# Substitutions in an antibody against a HicA family toxin

The target is a type II toxin-antitoxin system HicA family toxin from Ignavibacteriota: MSHRLSNVSLQVLRKYLQQCGCEYQRAKGGHEKWVKDGFTRPIVLQSHIDPVPERIVKQCLSLLGVSRKEFERALEEL

The starting binder is an antibody Fv: VH: QVQLVQSGGGVVQPRRSLRLSCAASGFKFSHKYMHWVRQAPGKGLEWVAVISDDGSSTYYADSVKGRFTVSRDNSKNTLYLQMNSLRAEDTSVYYCARQWVDVDSGRKVAIFLDTWGQGTLVTVSS VL: QPVLTQPPSASGSPGQRVTISCSGSSSNIGSNSVNWYQQLPGTAPKLLIYSNNKRPSGVPDRFSGSKSGTSASLAISGLQSEDEAVYYCAALDSSLNDRIVFGGGTKLTVL

Here is the predicted structure of the unmutated complex.
Amino acid sequence: MSHRLSNVSLQVLRKYLQQCGCEYQRAKGGHEKWVKDGFTRPIVLQSHIDPVPERIVKQCLSLLGVSRKEFERALEEL
Amino acid sequence: QVQLVQSGGGVVQPRRSLRLSCAASGFKFSHKYMHWVRQAPGKGLEWVAVISDDGSSTYYADSVKGRFTVSRDNSKNTLYLQMNSLRAEDTSVYYCARQWVDVDSGRKVAIFLDTWGQGTLVTVSS
Amino acid sequence: QPVLTQPPSASGSPGQRVTISCSGSSSNIGSNSVNWYQQLPGTAPKLLIYSNNKRPSGVPDRFSGSKSGTSASLAISGLQSEDEAVYYCAALDSSLNDRIVFGGGTKLTVL
Repeated sequence: MSHRLSNVSLQVLRKYLQQCGCEYQRAKGGHEKWVKDGFTRPIVLQSHIDPVPERIVKQCLSLLGVSRKEFERALEEL
Repeated sequence: QVQLVQSGGGVVQPRRSLRLSCAASGFKFSHKYMHWVRQAPGKGLEWVAVISDDGSSTYYADSVKGRFTVSRDNSKNTLYLQMNSLRAEDTSVYYCARQWVDVDSGRKVAIFLDTWGQGTLVTVSS
Repeated sequence: QPVLTQPPSASGSPGQRVTISCSGSSSNIGSNSVNWYQQLPGTAPKLLIYSNNKRPSGVPDRFSGSKSGTSASLAISGLQSEDEAVYYCAALDSSLNDRIVFGGGTKLTVL
């Protein structure tokens, strides 16, 4: 199983966000939003883009305050 | 425990107004889309309205558009349905319900109503 | 008229298996997940099946759901008297801006 940030599937990222306590919200134009108390801005994903661009994965981790190492370990259990 | 407790129903004359309330507890209300669903006596379920988590987006069934307004007060964990210009055909039990999302259901997320209030009867006398 | 089509009634004897059908279109069941709600007499609806075939905590495994094409089915095995209720299928309908649409309900009688 790859742990590179350039090969994270949309479904895997959604599961991870939900496990982190984020809540899904629908948005217009094929986008989806994920929110959590304490976020400065929502995480925005394009619901038709799979795998998720690495830039977006990095943004998610930054907003969550999660290290790359922490994330890669969590992926092994998904 | 997750609860939705409804109030505000009753008997009302046609063309009058009524406001229903739905008090939420046991979850982060401000994070959830909420719905109204109604059921006329002896009939099936009819979707009425939905409101987004922050109240910025609302959608209505055609049968109530322009007459009903869904709103929420996240500081009070309360959902509302303002029903104006009531008609005999609006006579129903009105349910509030919490939207839930299953993200592990394929390419599209699945959306459904996982928790329902007890229902509030509105009778519009003829 | 309800957007999704269900038989108005169904019946079975204790211990038997009953199926309840739900027919829709490409804009609802064909492209979106199907959910089932149980409404016991005099009570609010309760989520029974979500995401076509998943059960919430507390729903016995004798309740199962399936979907094929634009149709869905709820199966109840080992039928019990407390299963006597009205069962509704539901789905989002993409042609209606992803509004929830319901079936007309099936009244299940346990003989």

The site spans helical residues Q11, R14, K15 and Q18, strand residues including E23 to R26 and W34, and loop residues including D37. Binder residues are marked HC (heavy chain) or LC (light chain) and numbered sequentially along each chain; unmarked residues belong to the target.

However plausible they seem, all structures and binding effects here are computed, not measured. Each candidate is built on and compared with the incumbent, the best design so far.

## HC D53S

Problem: HC D53, in CDR-H2, hydrogen-bonds to Q25 and packs against it. Should serine be considered a predicted downgrade?

Solution: No, an upgrade, and it becomes the incumbent. Serine only grazes Q25, and HC I111 leaves R26, but HC Y59 meets R26 and the HC V101 backbone bonds to Q18. A smaller, neutral residue may let the loops settle better.

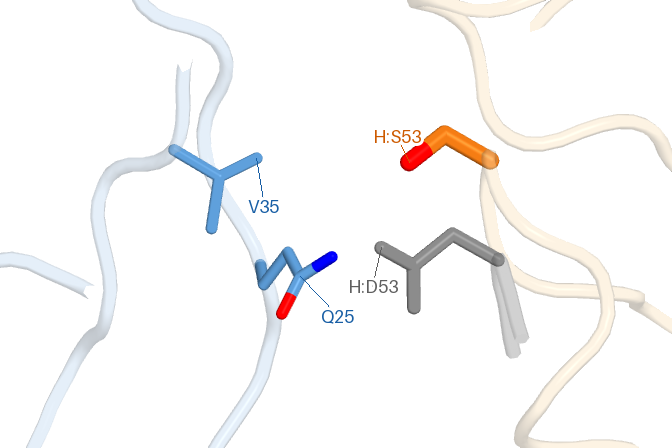
HC D53S beside Q25 and V35, with the old side chain gray, the new one orange and target residues blue. In every panel, a dashed line is a polar contact in that particular model; only those that persist from model to model count as bonds in the text.

## HC R107T + V109A

Problem: In CDR-H3, HC R107 bonds to R14 through its backbone, while HC V109 rests on R14 and Y24. Does this candidate lose predicted affinity?

Solution: Yes, a great deal, and no reliable pose emerges. Alanine may leave a gap over Y24, but the two effects cannot be separated.

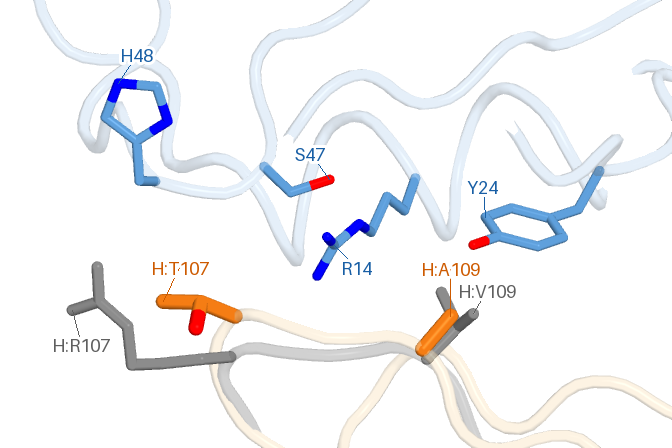
HC R107T + V109A with R14, Y24, S47 and H48.

## HC Y59Q + V103L

Problem: HC Y59 lies against R26, and HC V103 nestles among R14, K15, Q18 and W34. Would you expect these substitutions to help engagement?

Solution: No, they should hinder it severely. The pose is uncertain, so lost aromatic packing and crowding by leucine are both only possibilities.

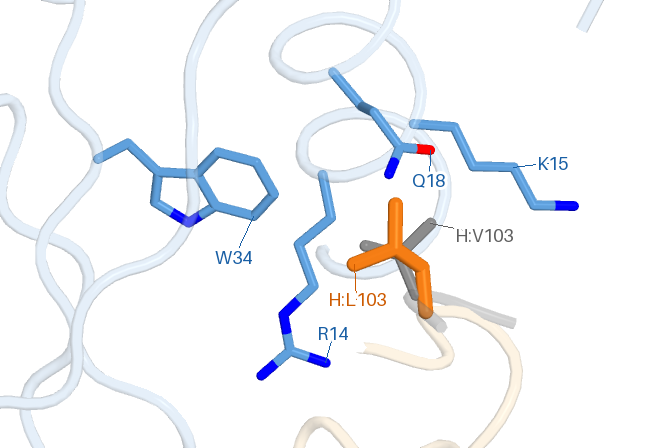
HC V103L among R14, K15, Q18 and W34.

## HC S30Y

Problem: HC S30, in CDR-H1, has no lasting target contact. Does tyrosine improve predicted affinity?

Solution: No, it holds about steady, and the incumbent stays. Tyrosine packs against D37 and hydrogen-bonds to it, yet these contacts bring no evident gain.

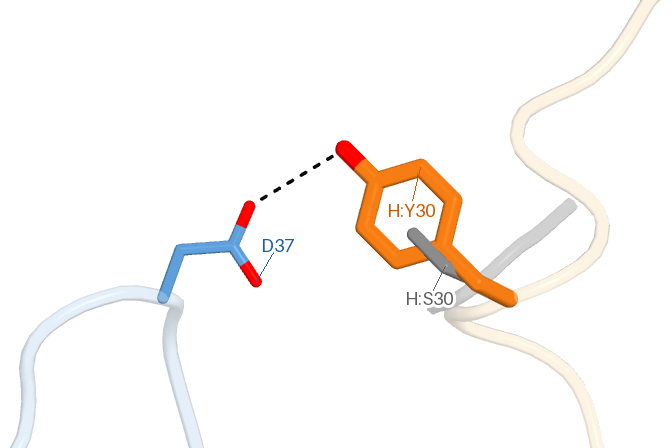
HC S30Y beside D37.

## HC K32R + V109L

Problem: HC K32 forms a salt bridge with E23, and HC V109 covers R14 and Y24. Is enlarging both a predicted downgrade?

Solution: Yes, a downgrade. Leucine keeps both partners, while arginine hardly reaches E23. The lost bridge is a plausible cause, though neither substitution is isolated.

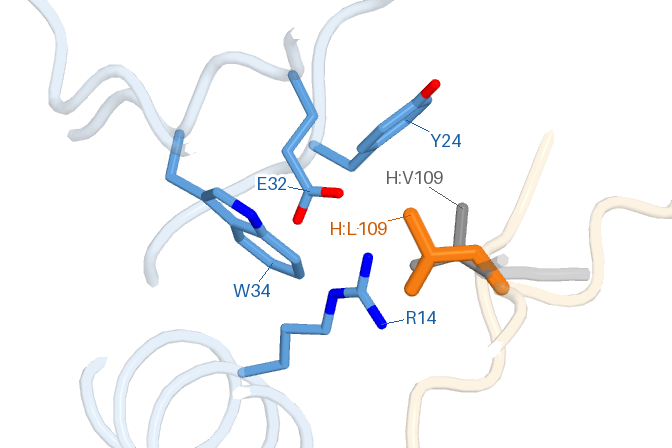
HC V109L with R14, Y24, E32 and W34.

## HC V101T

Problem: HC V101 packs against Y24, and its backbone bonds to Q18. Does threonine cost predicted affinity?

Solution: Yes, affinity is lost. The Y24 contact survives, but the Q18 bond goes, as do the HC D104 bond to Q11 and the contacts of HC Y59 and LC N97 with R26. Although similar in shape, threonine may be too polar here.

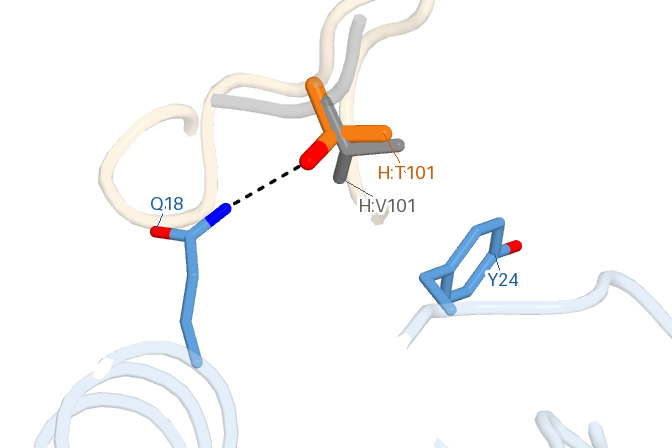
HC V101T with Q18 and Y24.

## LC N97Q + D98W

Problem: In CDR-L3, the LC N97 backbone bonds to R26, which LC D98 just brushes. Would you expect this pair to help engagement?

Solution: No, it should hinder it, and the pose cannot be trusted. Added bulk or the loss of negative charge near R26 could be responsible.

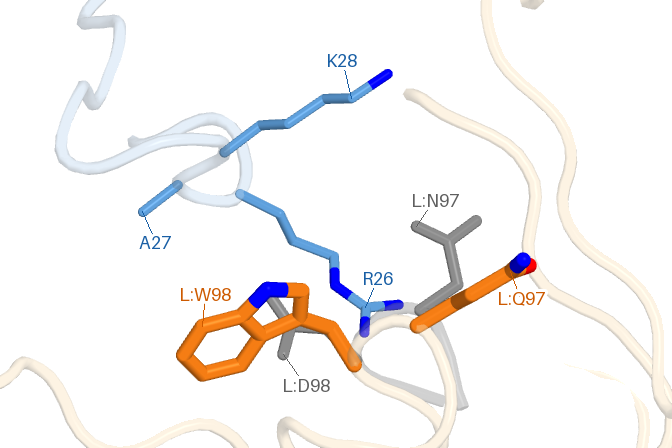
LC N97Q + D98W with R26, A27 and K28.

## HC D104L

Problem: HC D104 hydrogen-bonds to Q11 and lies against K15, forming a salt bridge. Does leucine improve predicted affinity?

Solution: No, affinity drops, with no dependable pose. Leucine can make neither polar interaction, which probably explains the loss.

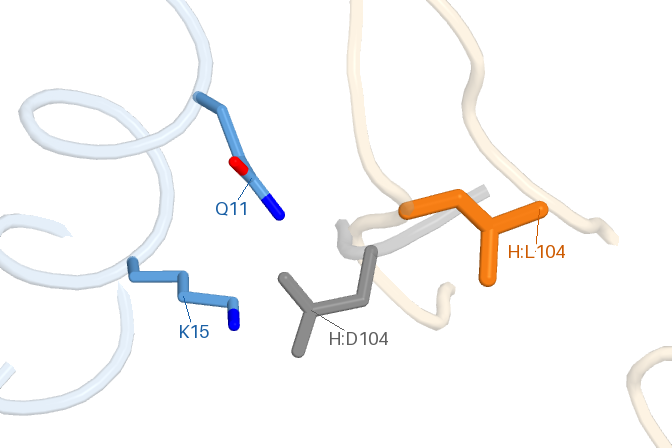
HC D104L with Q11 and K15.

## HC K32R + V101T

Problem: HC K32 pairs with E23, while HC V101 contacts Q18 and Y24. Should this combination count as a predicted downgrade?

Solution: Yes, a large one, lacking a credible pose. HC V101T alone costs less, so arginine appears to add harm despite keeping the positive charge.

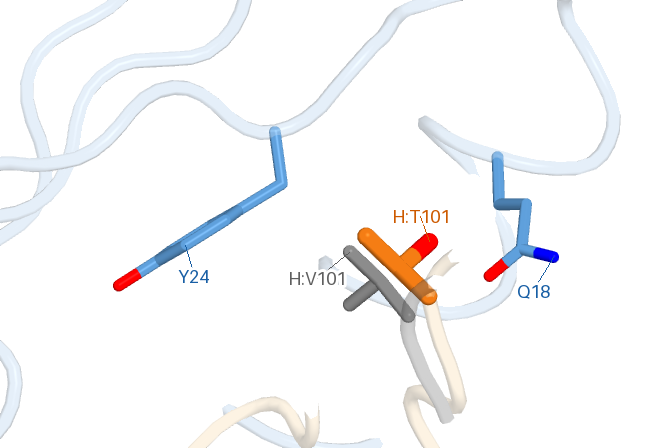
HC V101T with Q18 and Y24.

## HC S30Y + Q99E

Problem: Neither HC S30 nor HC Q99, at the base of CDR-H3, touches the target consistently. Does this candidate lose predicted affinity?

Solution: No, it gains greatly and becomes the incumbent. Glutamate forms a salt bridge with R26, and tyrosine again engages D37. HC K28 also bridges to D37, and HC H31 bonds to E23 and Q25. Contacts of HC Y33 with Q25, HC Y59 with R26 and HC V101 with Q18 disappear. Since HC S30Y alone changes little, the new charge pair at R26 probably drives the gain, perhaps in cooperation with tyrosine.

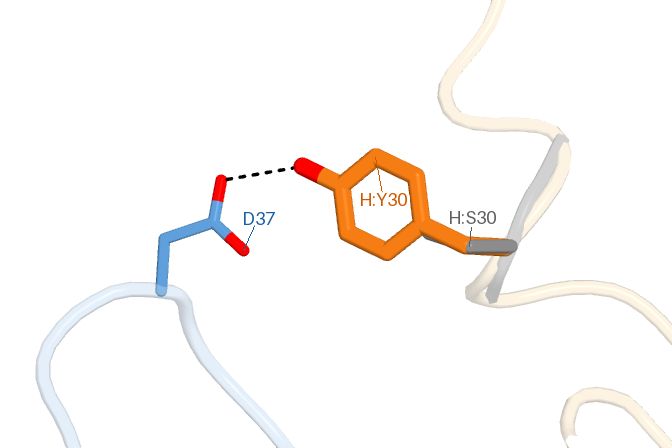
HC S30Y beside D37, with the old binder laid onto the new pose.

## HC Y30F

Problem: HC Y30 rests against D37 and hydrogen-bonds to it. Would you expect removing its hydroxyl to help engagement?

Solution: No, it should hinder it. Phenylalanine only skims Q25 and D37, and HC H31 loses its D37 bond, although HC K28 gains packing there. A ring at this position seems to need its hydroxyl to suit the acidic neighbor.

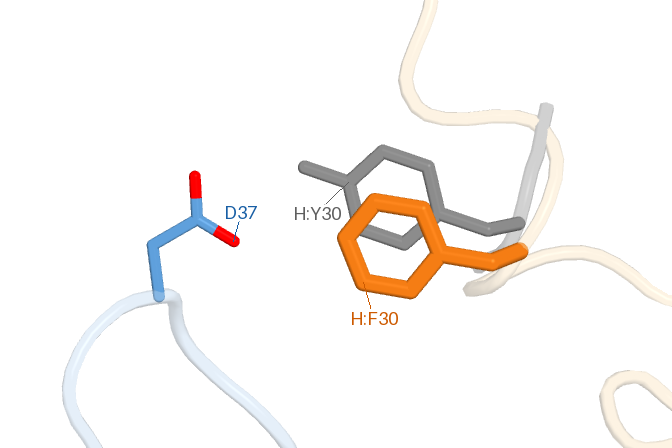
HC Y30F beside D37.

## HC E99R + G106R

Problem: HC E99 pairs with R26, while HC G106 has slight contact with Q11 and R14. Do two arginines improve predicted affinity?

Solution: No, it drops sharply, and the pose shifts. HC R99 bridges to E23 and bonds to the Y24 and Q25 backbone, while HC R106 grazes Q11. Despite some new contacts nearby, HC K28 and HC Y30 lose their bonds to D37, and HC H31 its bond to E23. Charge reversal beside R26 may displace the binder, though HC G106R could contribute.

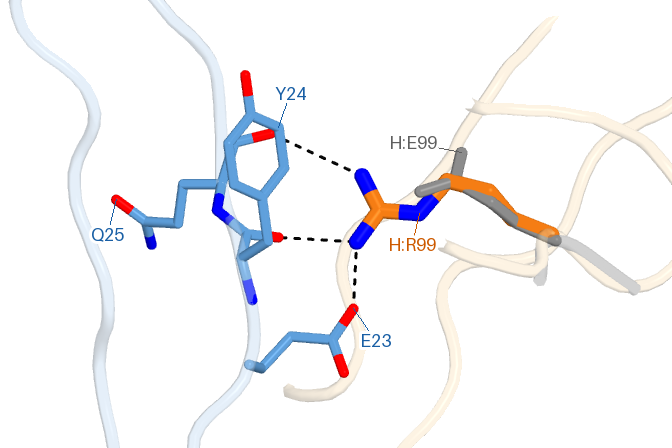
HC E99R with E23, Y24 and Q25, the old binder laid onto the new pose.

## HC V103N

Problem: HC V103 now packs against R14 and W34. Is asparagine a predicted downgrade?

Solution: Yes, a downgrade. It keeps both contacts and adds a hydrogen bond to Q18, while HC D104 stops packing on K15. The new bond may not repay the cost of putting a polar amide against W34.

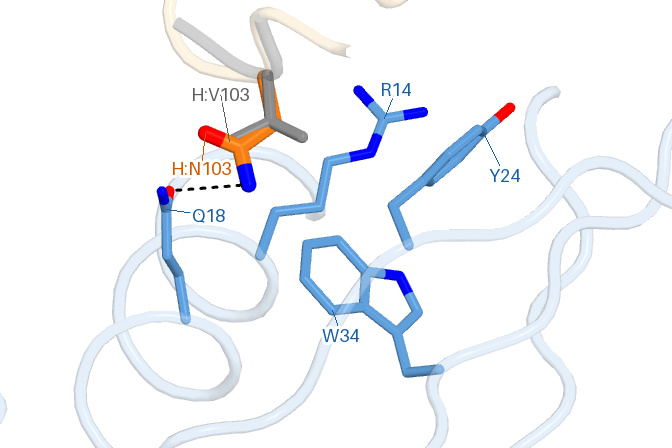
HC V103N with R14, Q18, Y24 and W34.

## HC R107E

Problem: HC R107 holds R14 through a backbone hydrogen bond. Does reversing its charge lose predicted affinity?

Solution: No, affinity is essentially preserved, and the incumbent stays. The bond persists, as it needs no particular side chain. This tolerance points toward HC V109A in the earlier paired loss, although threonine at HC 107 is never tested alone.

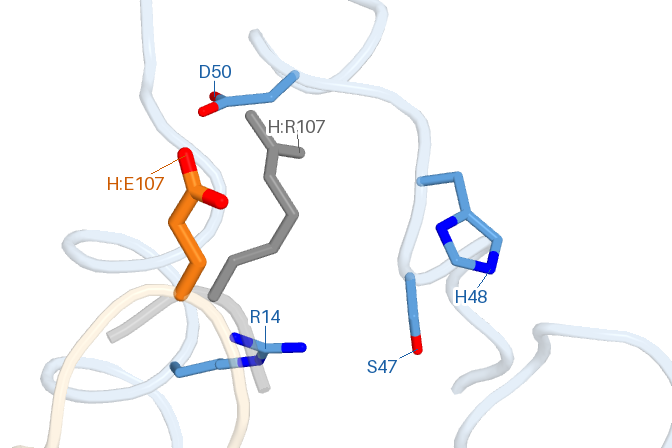
HC R107E with R14, S47, H48 and D50.

## HC Y33F + W100Y

Problem: HC Y33 packs against R26 and bonds to its backbone; HC W100 has no stable target contact. Would you expect these substitutions to help engagement?

Solution: Yes, they should help, and the candidate becomes the incumbent. Phenylalanine gives up the hydrogen bond but covers both Q25 and R26, while HC Y100 stays off the target. Better ring packing or an indirect effect on CDR-H3 could explain the gain.

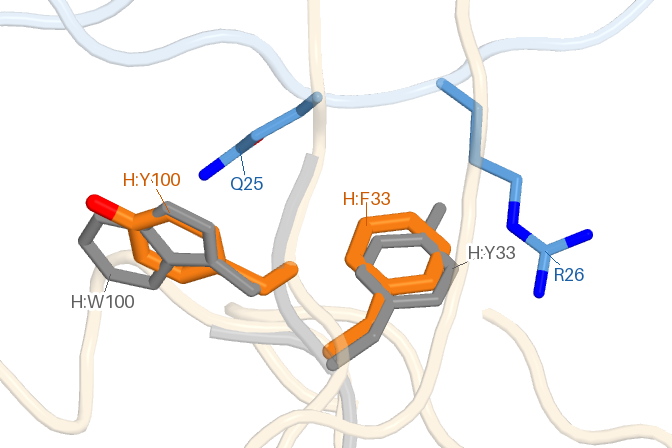
HC Y33F + W100Y with Q25 and R26.

## What the target favors

The best design carries HC S30Y + Y33F + D53S + Q99E + W100Y. It is predicted to be far better than the start, with a confidently modelled interface.

Its sequence is: VH: QVQLVQSGGGVVQPRRSLRLSCAASGFKFYHKFMHWVRQAPGKGLEWVAVISSDGSSTYYADSVKGRFTVSRDNSKNTLYLQMNSLRAEDTSVYYCAREYVDVDSGRKVAIFLDTWGQGTLVTVSS VL: QPVLTQPPSASGSPGQRVTISCSGSSSNIGSNSVNWYQQLPGTAPKLLIYSNNKRPSGVPDRFSGSKSGTSASLAISGLQSEDEAVYYCAALDSSLNDRIVFGGGTKLTVL

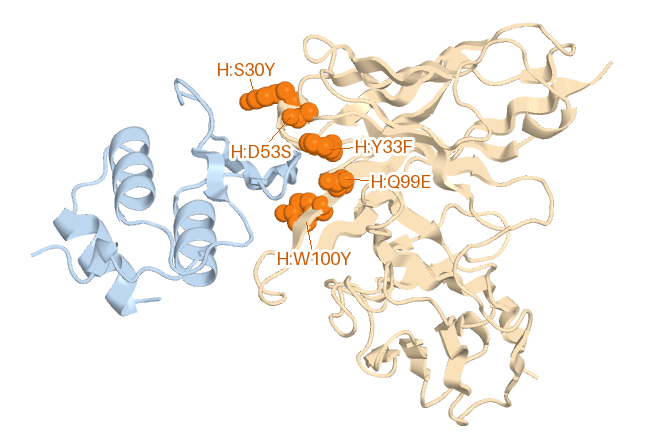
The final complex, with the target pale blue, the binder pale orange and side chains differing from the start as orange spheres.

The predictions favor matched charges: glutamate at HC 99 for R26, lysine at HC 32 for E23, and aspartate at HC 104 near K15, although the final model shows only packing there. Around D37 they favor polar partners, namely HC K28, HC Y30 and HC H31. Near Q25, serine suits HC 53, and phenylalanine at HC 33 works alongside HC Y100.

Compact nonpolar side chains suit the surface formed by R14, Y24 and W34, so the models favor keeping valines at HC 101, 103 and 109, the last on evidence from paired substitutions only. HC 107 contributes through its backbone and accepts either charge.

The predictions argue against polar replacements at HC 101 or 103, leucine at HC 104 and phenylalanine at HC 30. Less directly, they disfavor arginine at HC 32 or 99 and added bulk at LC 97 and 98. An extra hydrogen bond alone does not assure a predicted gain.